# Reshaping a helical minibinder against a bacterial globin

The target was a globin from Catenulisporales bacteria, possibly one domain of a larger protein.

Target sequence: MSESQNQSQWERVGGEAAIKAVLDRFYEGVLDEPQLAGFFESVAVDDIKPHMAEVLQVVLGGPGARTDIDLAGYLTEAHADLGVSLSDFELTGKVLLDTLEEFSVPDDIVETIEGVLATVQPFVVAA

The site was mostly helical. It ran from the target's acidic D108 and E111, past G115 and T119, to a nonpolar patch around L71, V120 and F123, with V58 and V59 alongside. A 63-residue minibinder met it with helices 1 and 3.

Starting binder: MSEAKRETFAQNIRIAKMLAPKGNKEADRVLRELEKALNEGDEKRVRELKKEFIRVLREARAQ

The predicted pose of the binder on its target:
């Protein structure tokens, strides 16, 4: 991996503070979608955000990002009993990508996240 | 390929490796080809191989 500019995508997006703000807005958007809100009736969003922030740090290559995370296992366990449809996943992804645009996140970082969304889909959407 | 695009693909490949099923020969082959295509700057082939990798993941999880 080239680090010719000495800044990861995590640092370029603004690090923990920026990601926290993005996630706050993202979950507001998710809870405002009637199709999605029901998934959060029995779980506190504040319990989810730290895990999502950790995943985004791994995805964006932040300093101190964990290298030992079992991402496939985590995603599978987190979604196993939820019955997430492809349509639910796609709408959630749209809310995330729209949020990144609201925060003027650089296009290459948005593309990184979009590419990861495509790869994690098999672990989220119910079989 | 631009440096920004190269970094995007590099991050995507790194995450794909974390998600790959252990002991899956087809996944291992596609990941090796992905790294080669990135090293060669072959953007079209990187995009094709990303799609192939996702298909391999779906097939492995459908088992």
């Amino acid at each position: 991996m080239s680090e010719s500019q000495n800044q990861s995508q995590w640092e370029r997006v603004g690090g923990e503070a920026a990601i926290k703000a993005v996630l706050d807005r993202f979950y507001e958007g998710v809870l405002d979608e009637p199709q999605l809100a029901g998934f959060f009736e029995s779980v506190a969003v504040d319990d989810i955000k730290p895990h999502m922030a950790e995943v985004l740090q791994v995805v964006l290559g932040g300093p101190g990002a964990r290298t030992d995370i079992d991402l496939a296992g985590y995603l599978t366990e987190a979604h196993a009993d939820l019955g997430v449809s492809l349509s639910d996943f796609e709408l959630t992804g749209k809310v995330l990508l729209d949020t990144l645009e609201e925060f003027s996140v650089p296009d290459d970082i948005v593309e990184t996240i979009e590419g990861v969304l495509a790869t994690v889909q098999p672990f989220v959407v119910a079989a | 390929m631009s440096e920004a695009k190269r970094e995007t693909f590099a991050q995507n490949i790194r995450i794909a490796k974390m998600l790959a099923p252990k002991g899956n020969k087809e996944a291992d082959r596609v990941l090796r080809e992905l790294e080669k295509a990135l090293n060669e700057g072959d953007e079209k082939r990187v995009r094709e191989l990303k799609k192939e990798f996702i298909r391999v993941l779906r097939e492995a999880r459908a088992q």

Every structure and binding outcome here was computed, and nothing was measured. Each variant was made from, and compared with, the parent sequence, meaning the best design up to that point.

## Helix 3 and the nonpolar patch

The first variant combined A4N, R14G, L57I and R61P. The binder's A4 had rested on target D108, R14 had hydrogen-bonded to the V58 and V59 backbone, L57 had touched F123, and R61 had bonded to T76 and the P122 backbone. Predicted affinity fell sharply, and no reliable pose emerged. Glycine and proline both destabilize helices, a possible cause.

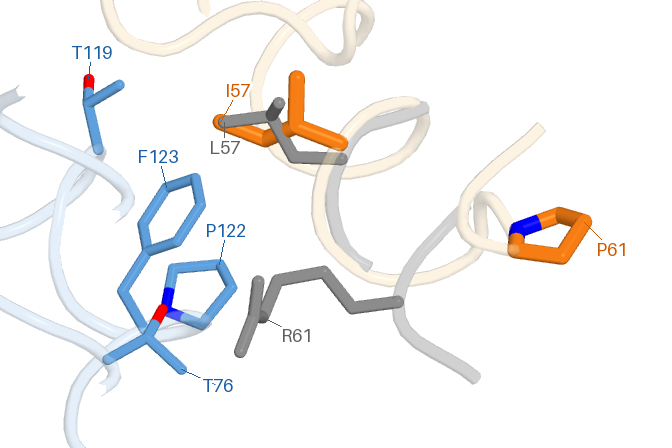
R61P and L57I overlaid on the parent's pose near target T76, P122 and F123, with old side chains gray, new ones orange and target residues blue. In every panel, a dashed line is a polar contact in that particular model; a bond that most other predictions lack is treated as absent in the text.

K50E reversed the charge of a binder lysine that only grazed target G115. By the model, this variant was far less likely to bind. E50 found no steady partner, and the salt bridge from binder K5 to target E111 disappeared. Added negative charge may have been unwelcome near this acidic stretch.

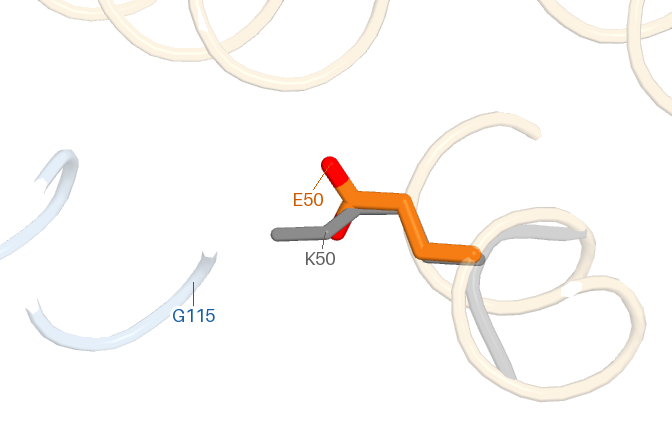
K50E beside target G115.

Next came I15M, M18L, L19I and K50D. Binder I15 had packed against target V58, V59 and V116, M18 against V58, and L19 among L71, A72, T119, V120 and F123, while K50 skimmed G115. Predicted affinity decreased steeply, leaving the placement uncertain. Either the reshaped nonpolar contacts or another acid at position 50 could have been responsible.

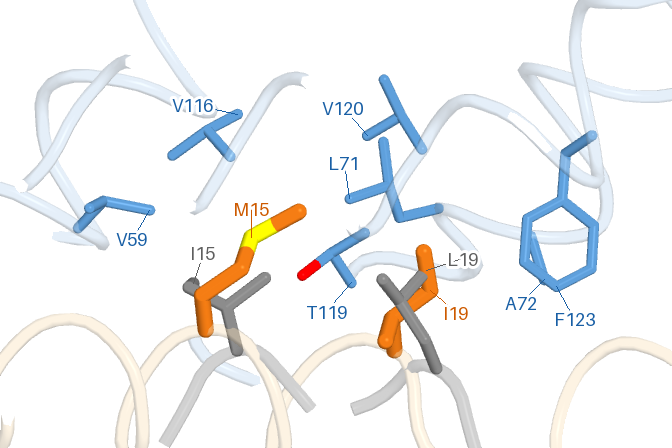
L19I and I15M with target V59, L71, V116 and F123.

L19A, F53I, L57H and R61M altered the binder leucine in the nonpolar patch and three residues touching target T119, F123 and T76, respectively. A large drop in predicted affinity followed, with no dependable pose. Alanine probably left the patch underfilled, though it was not tested alone.

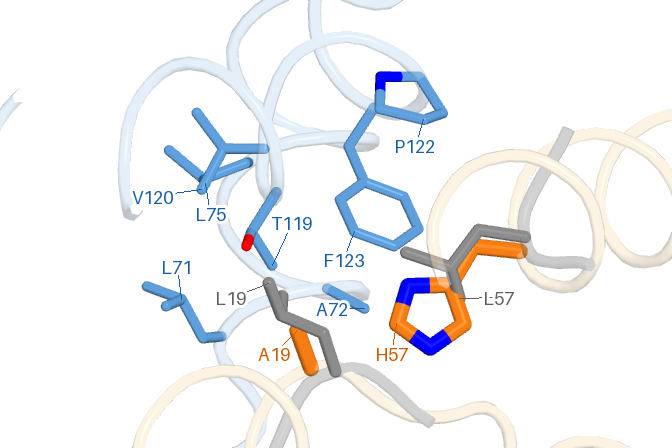
L19A and L57H near target L71, V120 and F123.

Another variant carried N12Y, R14F, L19M and R61Q. Binder N12 had bonded to the target's T112 backbone and lain against G115, R14 and R61 had supplied hydrogen bonds, and L19 had filled the patch. Binding became much less likely by the model, which could not settle on a complex. Tyrosine may have been too bulky for the close approach to G115.

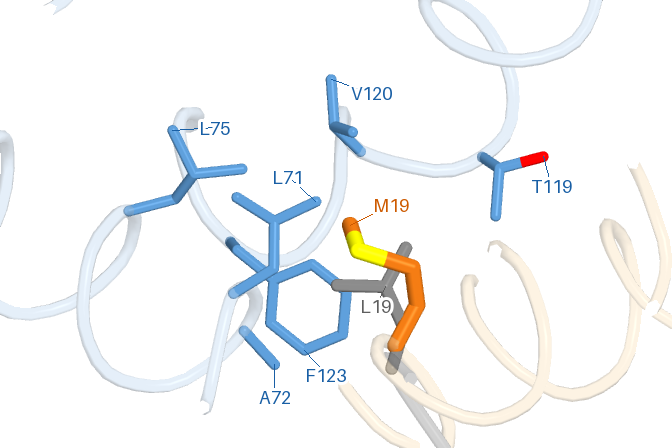
L19M among target L71, L75, V120 and F123.

E7P, L57E, R58H and R61T replaced binder residues touching target Q9, F123, P122 and T76, respectively. Predicted affinity fell a long way, and the pose was unresolved. A proline in helix 1 and a charge against F123 were both plausible liabilities.

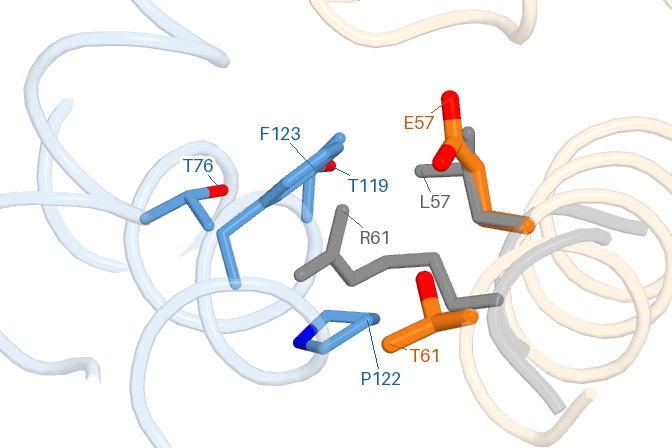
R61T and L57E superimposed on the parent's pose by target T76, P122 and F123.

## Helix 1 and the acidic stretch

T8V changed a binder threonine that bonded to the target's D108 backbone and touched E111 and T112. Predicted affinity rose, and this variant became the parent sequence. V8 packed against D108 and E111 without the hydrogen bond. Valine has threonine's shape with a methyl replacing the hydroxyl, so nonpolar contact with the carbon portions of these acids may have been worth more than the bond.

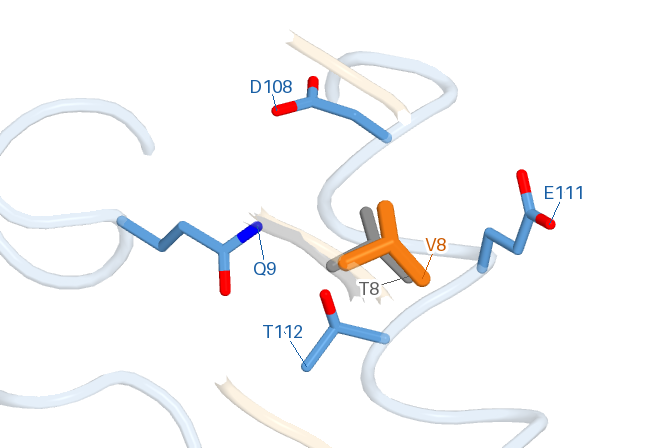
T8V next to target D108, E111 and T112.

V8T was then joined by R14L, M18I and F53T, at binder positions contacting target D108 and E111, the V58–V59 backbone, V58 and T119, respectively. Predicted affinity decreased greatly. T8 bonded to D108 and T112, L14 and I18 reached T67, T53 lost steady contact, and binder R61 let go of T76. Restoring hydrogen bonds at position 8 thus did not ensure a better design.

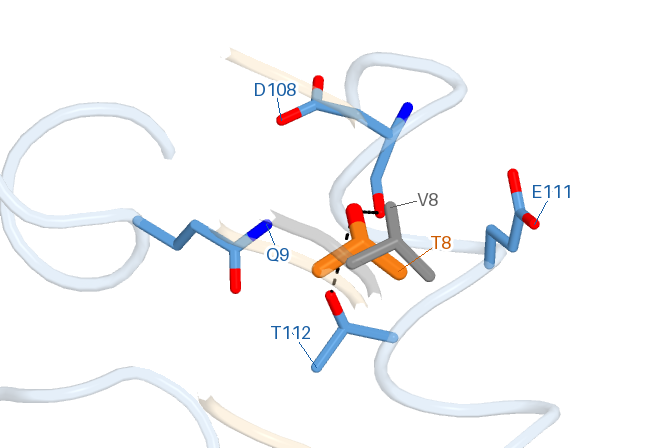
V8T alongside target D108, E111 and T112.

In K5Y, E7N, V8P and F53H, the outgoing binder residues were a lysine paired with target E111, a glutamate on Q9, the valine on D108 and E111, and a phenylalanine on T119. The model rated binding far less likely and gave no trustworthy pose. Proline may have distorted helix 1.

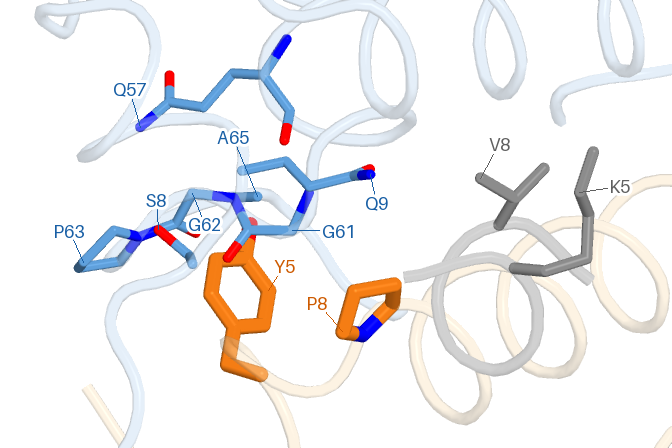
V8P and K5Y laid onto the parent's pose, with target Q9, Q57, G61 and P63.

K5Y, M18Q, L19M and R47H replaced both binder residues forming salt bridges to target E111, plus M18 on V58 and L19 in the patch. Predicted affinity fell heavily. Neither bridge survived, Q18 made only glancing contacts, and M19 missed T119. Electrostatic and nonpolar losses probably added up.

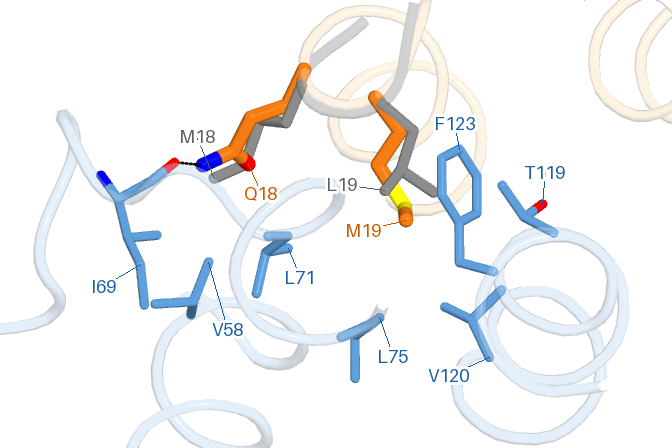
L19M and M18Q near target V58, L71 and F123.

## Around P122 and the V58–L60 backbone

R58K exchanged a binder arginine lying against target P122. Predicted affinity was essentially unchanged, and the parent stayed. Lysine made the same contact, suggesting that either long, basic side chain would serve.

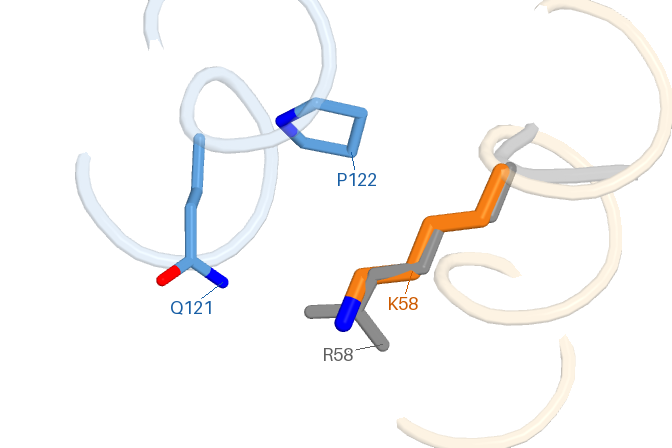
R58K by target Q121 and P122.

V8G, Q11E, M18S and L19Y all lay in the binder's helix 1. V8 had touched target D108 and E111, Q11 had bonded to the L60 backbone, and M18 and L19 had covered V58 and the patch. Predicted affinity dropped sharply, with no credible pose. Glycine and serine removed packing surface, while tyrosine may have crowded the patch.

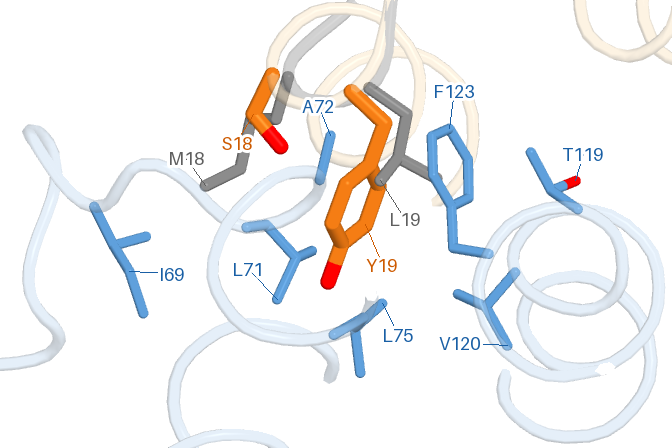
L19Y and M18S placed on the parent's pose near target I69, L71 and F123.

K50F, F53A, I54E and R61Q changed the binder's helix 3 where it met target G115, T119, A118 and T76, respectively. By the model, binding was about as likely as before, so the parent was retained. F50 and A53 had no steady contacts, E54 barely reached the target, and binder L57 left F123, while Q61 still bonded to T76. Much of this helix's packing therefore seemed dispensable.

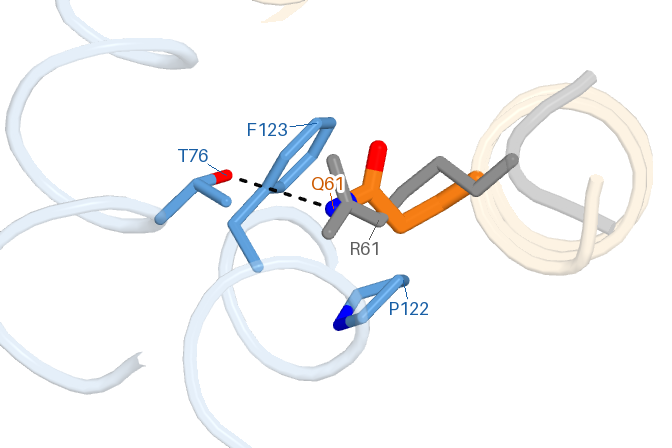
R61Q, one of this variant's changes, with target T76, P122 and F123.

R61Q alone replaced the binder arginine that bonded to target T76 and the P122 backbone. Predicted affinity held level, and the change was not kept. Glutamine lost the backbone bond but preserved the T76 bond and the packing on P122 and F123, so positive charge appeared unnecessary here.

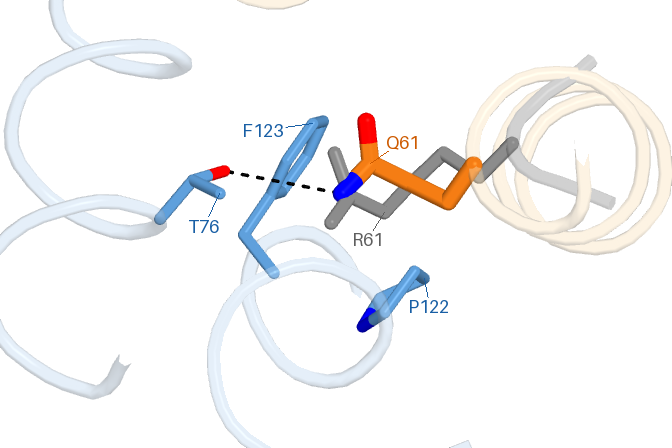
R61Q alone, facing target T76, P122 and F123.

K5M, Q11R, R14Q and K50H came together. Binder K5 had paired with target E111, Q11 had bonded to the L60 backbone, R14 had bonded to the V58 and V59 backbone, and K50 had brushed G115. Predicted affinity increased, making this the new parent sequence.

R11 took over the V58 and V59 bonds as Q14 withdrew, H50 packed on G115 and bonded to T119, and M5 touched E111 without a salt bridge. Binder N12 also gained a bond to the V116 backbone, and M18 reached T67 and L71. Arginine may have met the backbone carbonyls better from position 11, but no single change could be credited.

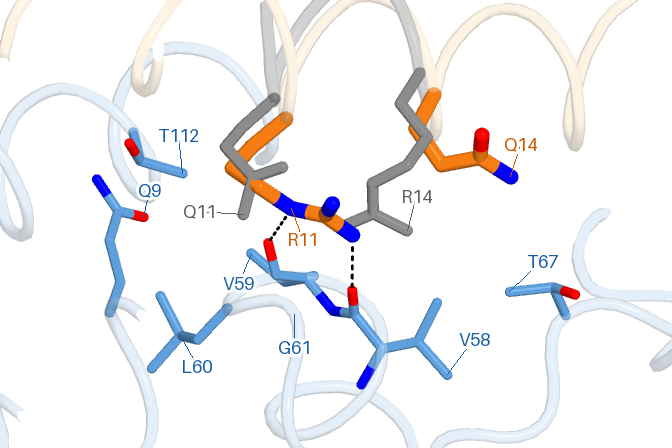
Q11R and R14Q near target V58, V59, L60 and T67.

## The rim and center of the interface

A4S, E7D, F53L and R58K altered binder residues resting on target D108 and Q9 or lightly touching T119 and P122. Predicted affinity fell. S4 and K58 contacted D108 and P122, but D7 barely reached Q9 and L53 had no steady partner. Since R58K had been neutral earlier, the other changes were likelier causes.

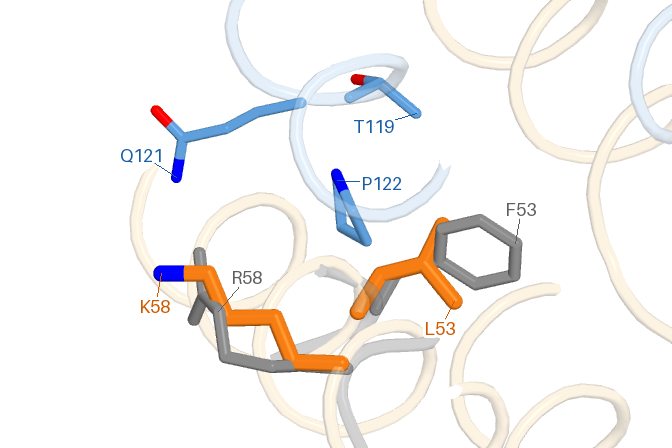
R58K and F53L with target T119, Q121 and P122.

R11F, N12L, R47H and R61W replaced the binder's links to the target backbone at V58, V59, T112 and V116, its salt bridge to E111, and its bond to T76. The variant was much less likely to bind, by the model, and could not be placed with confidence. Phenylalanine and leucine side chains cannot donate hydrogen bonds, which probably contributed.

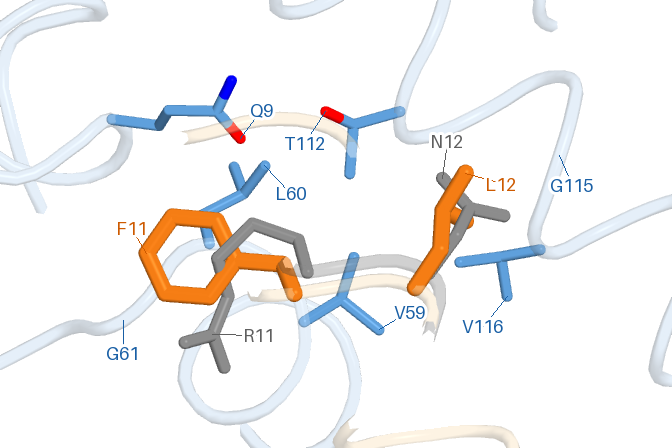
R11F and N12L near target V59, T112, G115 and V116.

L19K changed only the binder leucine nestled among target L71, A72, T119, V120 and F123. Predicted affinity decreased drastically, and no convincing pose remained. Burying a charge among mostly nonpolar side chains was the likely penalty.

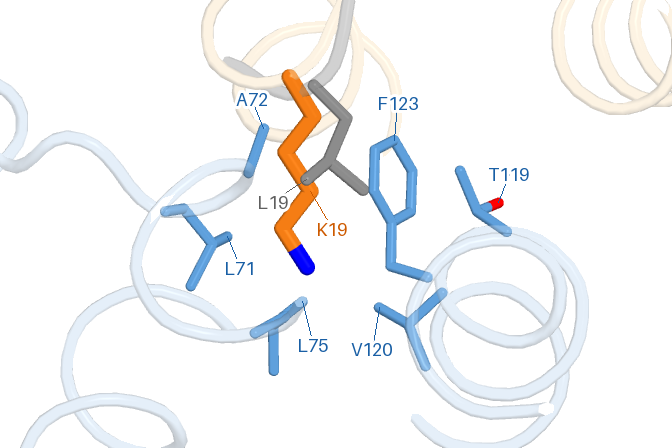
L19K overlaid on the parent's pose among target L71, V120 and F123.

A4Q lengthened the binder alanine resting on target D108. Predicted affinity hardly moved, and the parent stood. Glutamine kept that contact, suggesting spare room at this edge.

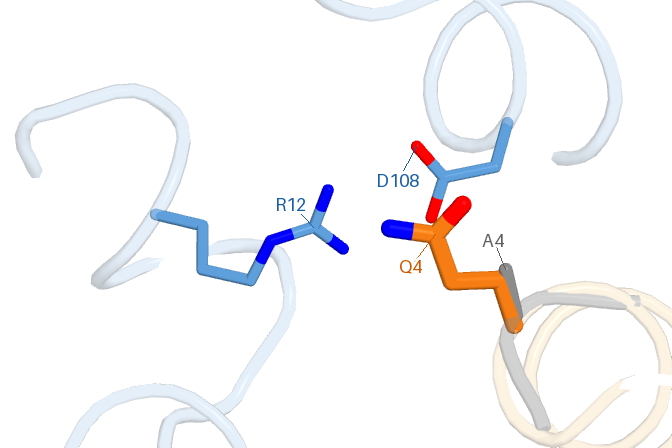
A4Q beside target R12 and D108.

## What this globin wants from a binder

The best design carried K5M, T8V, Q11R, R14Q and K50H. Its predicted affinity was far above the starting binder's, with a confidently modelled interface.

Final binder: MSEAMREVFARNIQIAKMLAPKGNKEADRVLRELEKALNEGDEKRVRELHKEFIRVLREARAQ

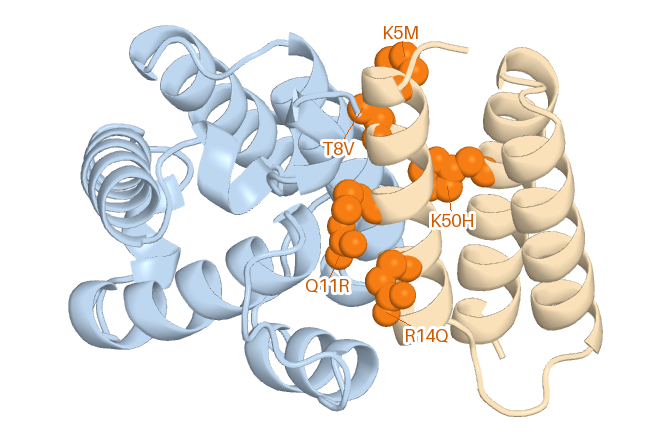
The final complex, with the target pale blue, the binder pale orange and side chains differing from the start as orange spheres.

The predictions favored a nonpolar core on the binder's helix 1: L19 in the L71–V120–F123 patch, flanked by I15 and M18, with valine at position 8 against D108 and E111. Every variant replacing L19 fared much worse, although only lysine was tested alone. The favored design also had hydrogen-bond donors at 11 and 12 for the target backbone, R47 paired with E111, and H50 reaching T119, though none was assessed singly.

Binder positions 4, 58 and 61 were more forgiving, accepting glutamine, lysine and glutamine, respectively. The predictions argued against a charge at 19, an acid at 50 and, less directly, proline or glycine within the contact helices.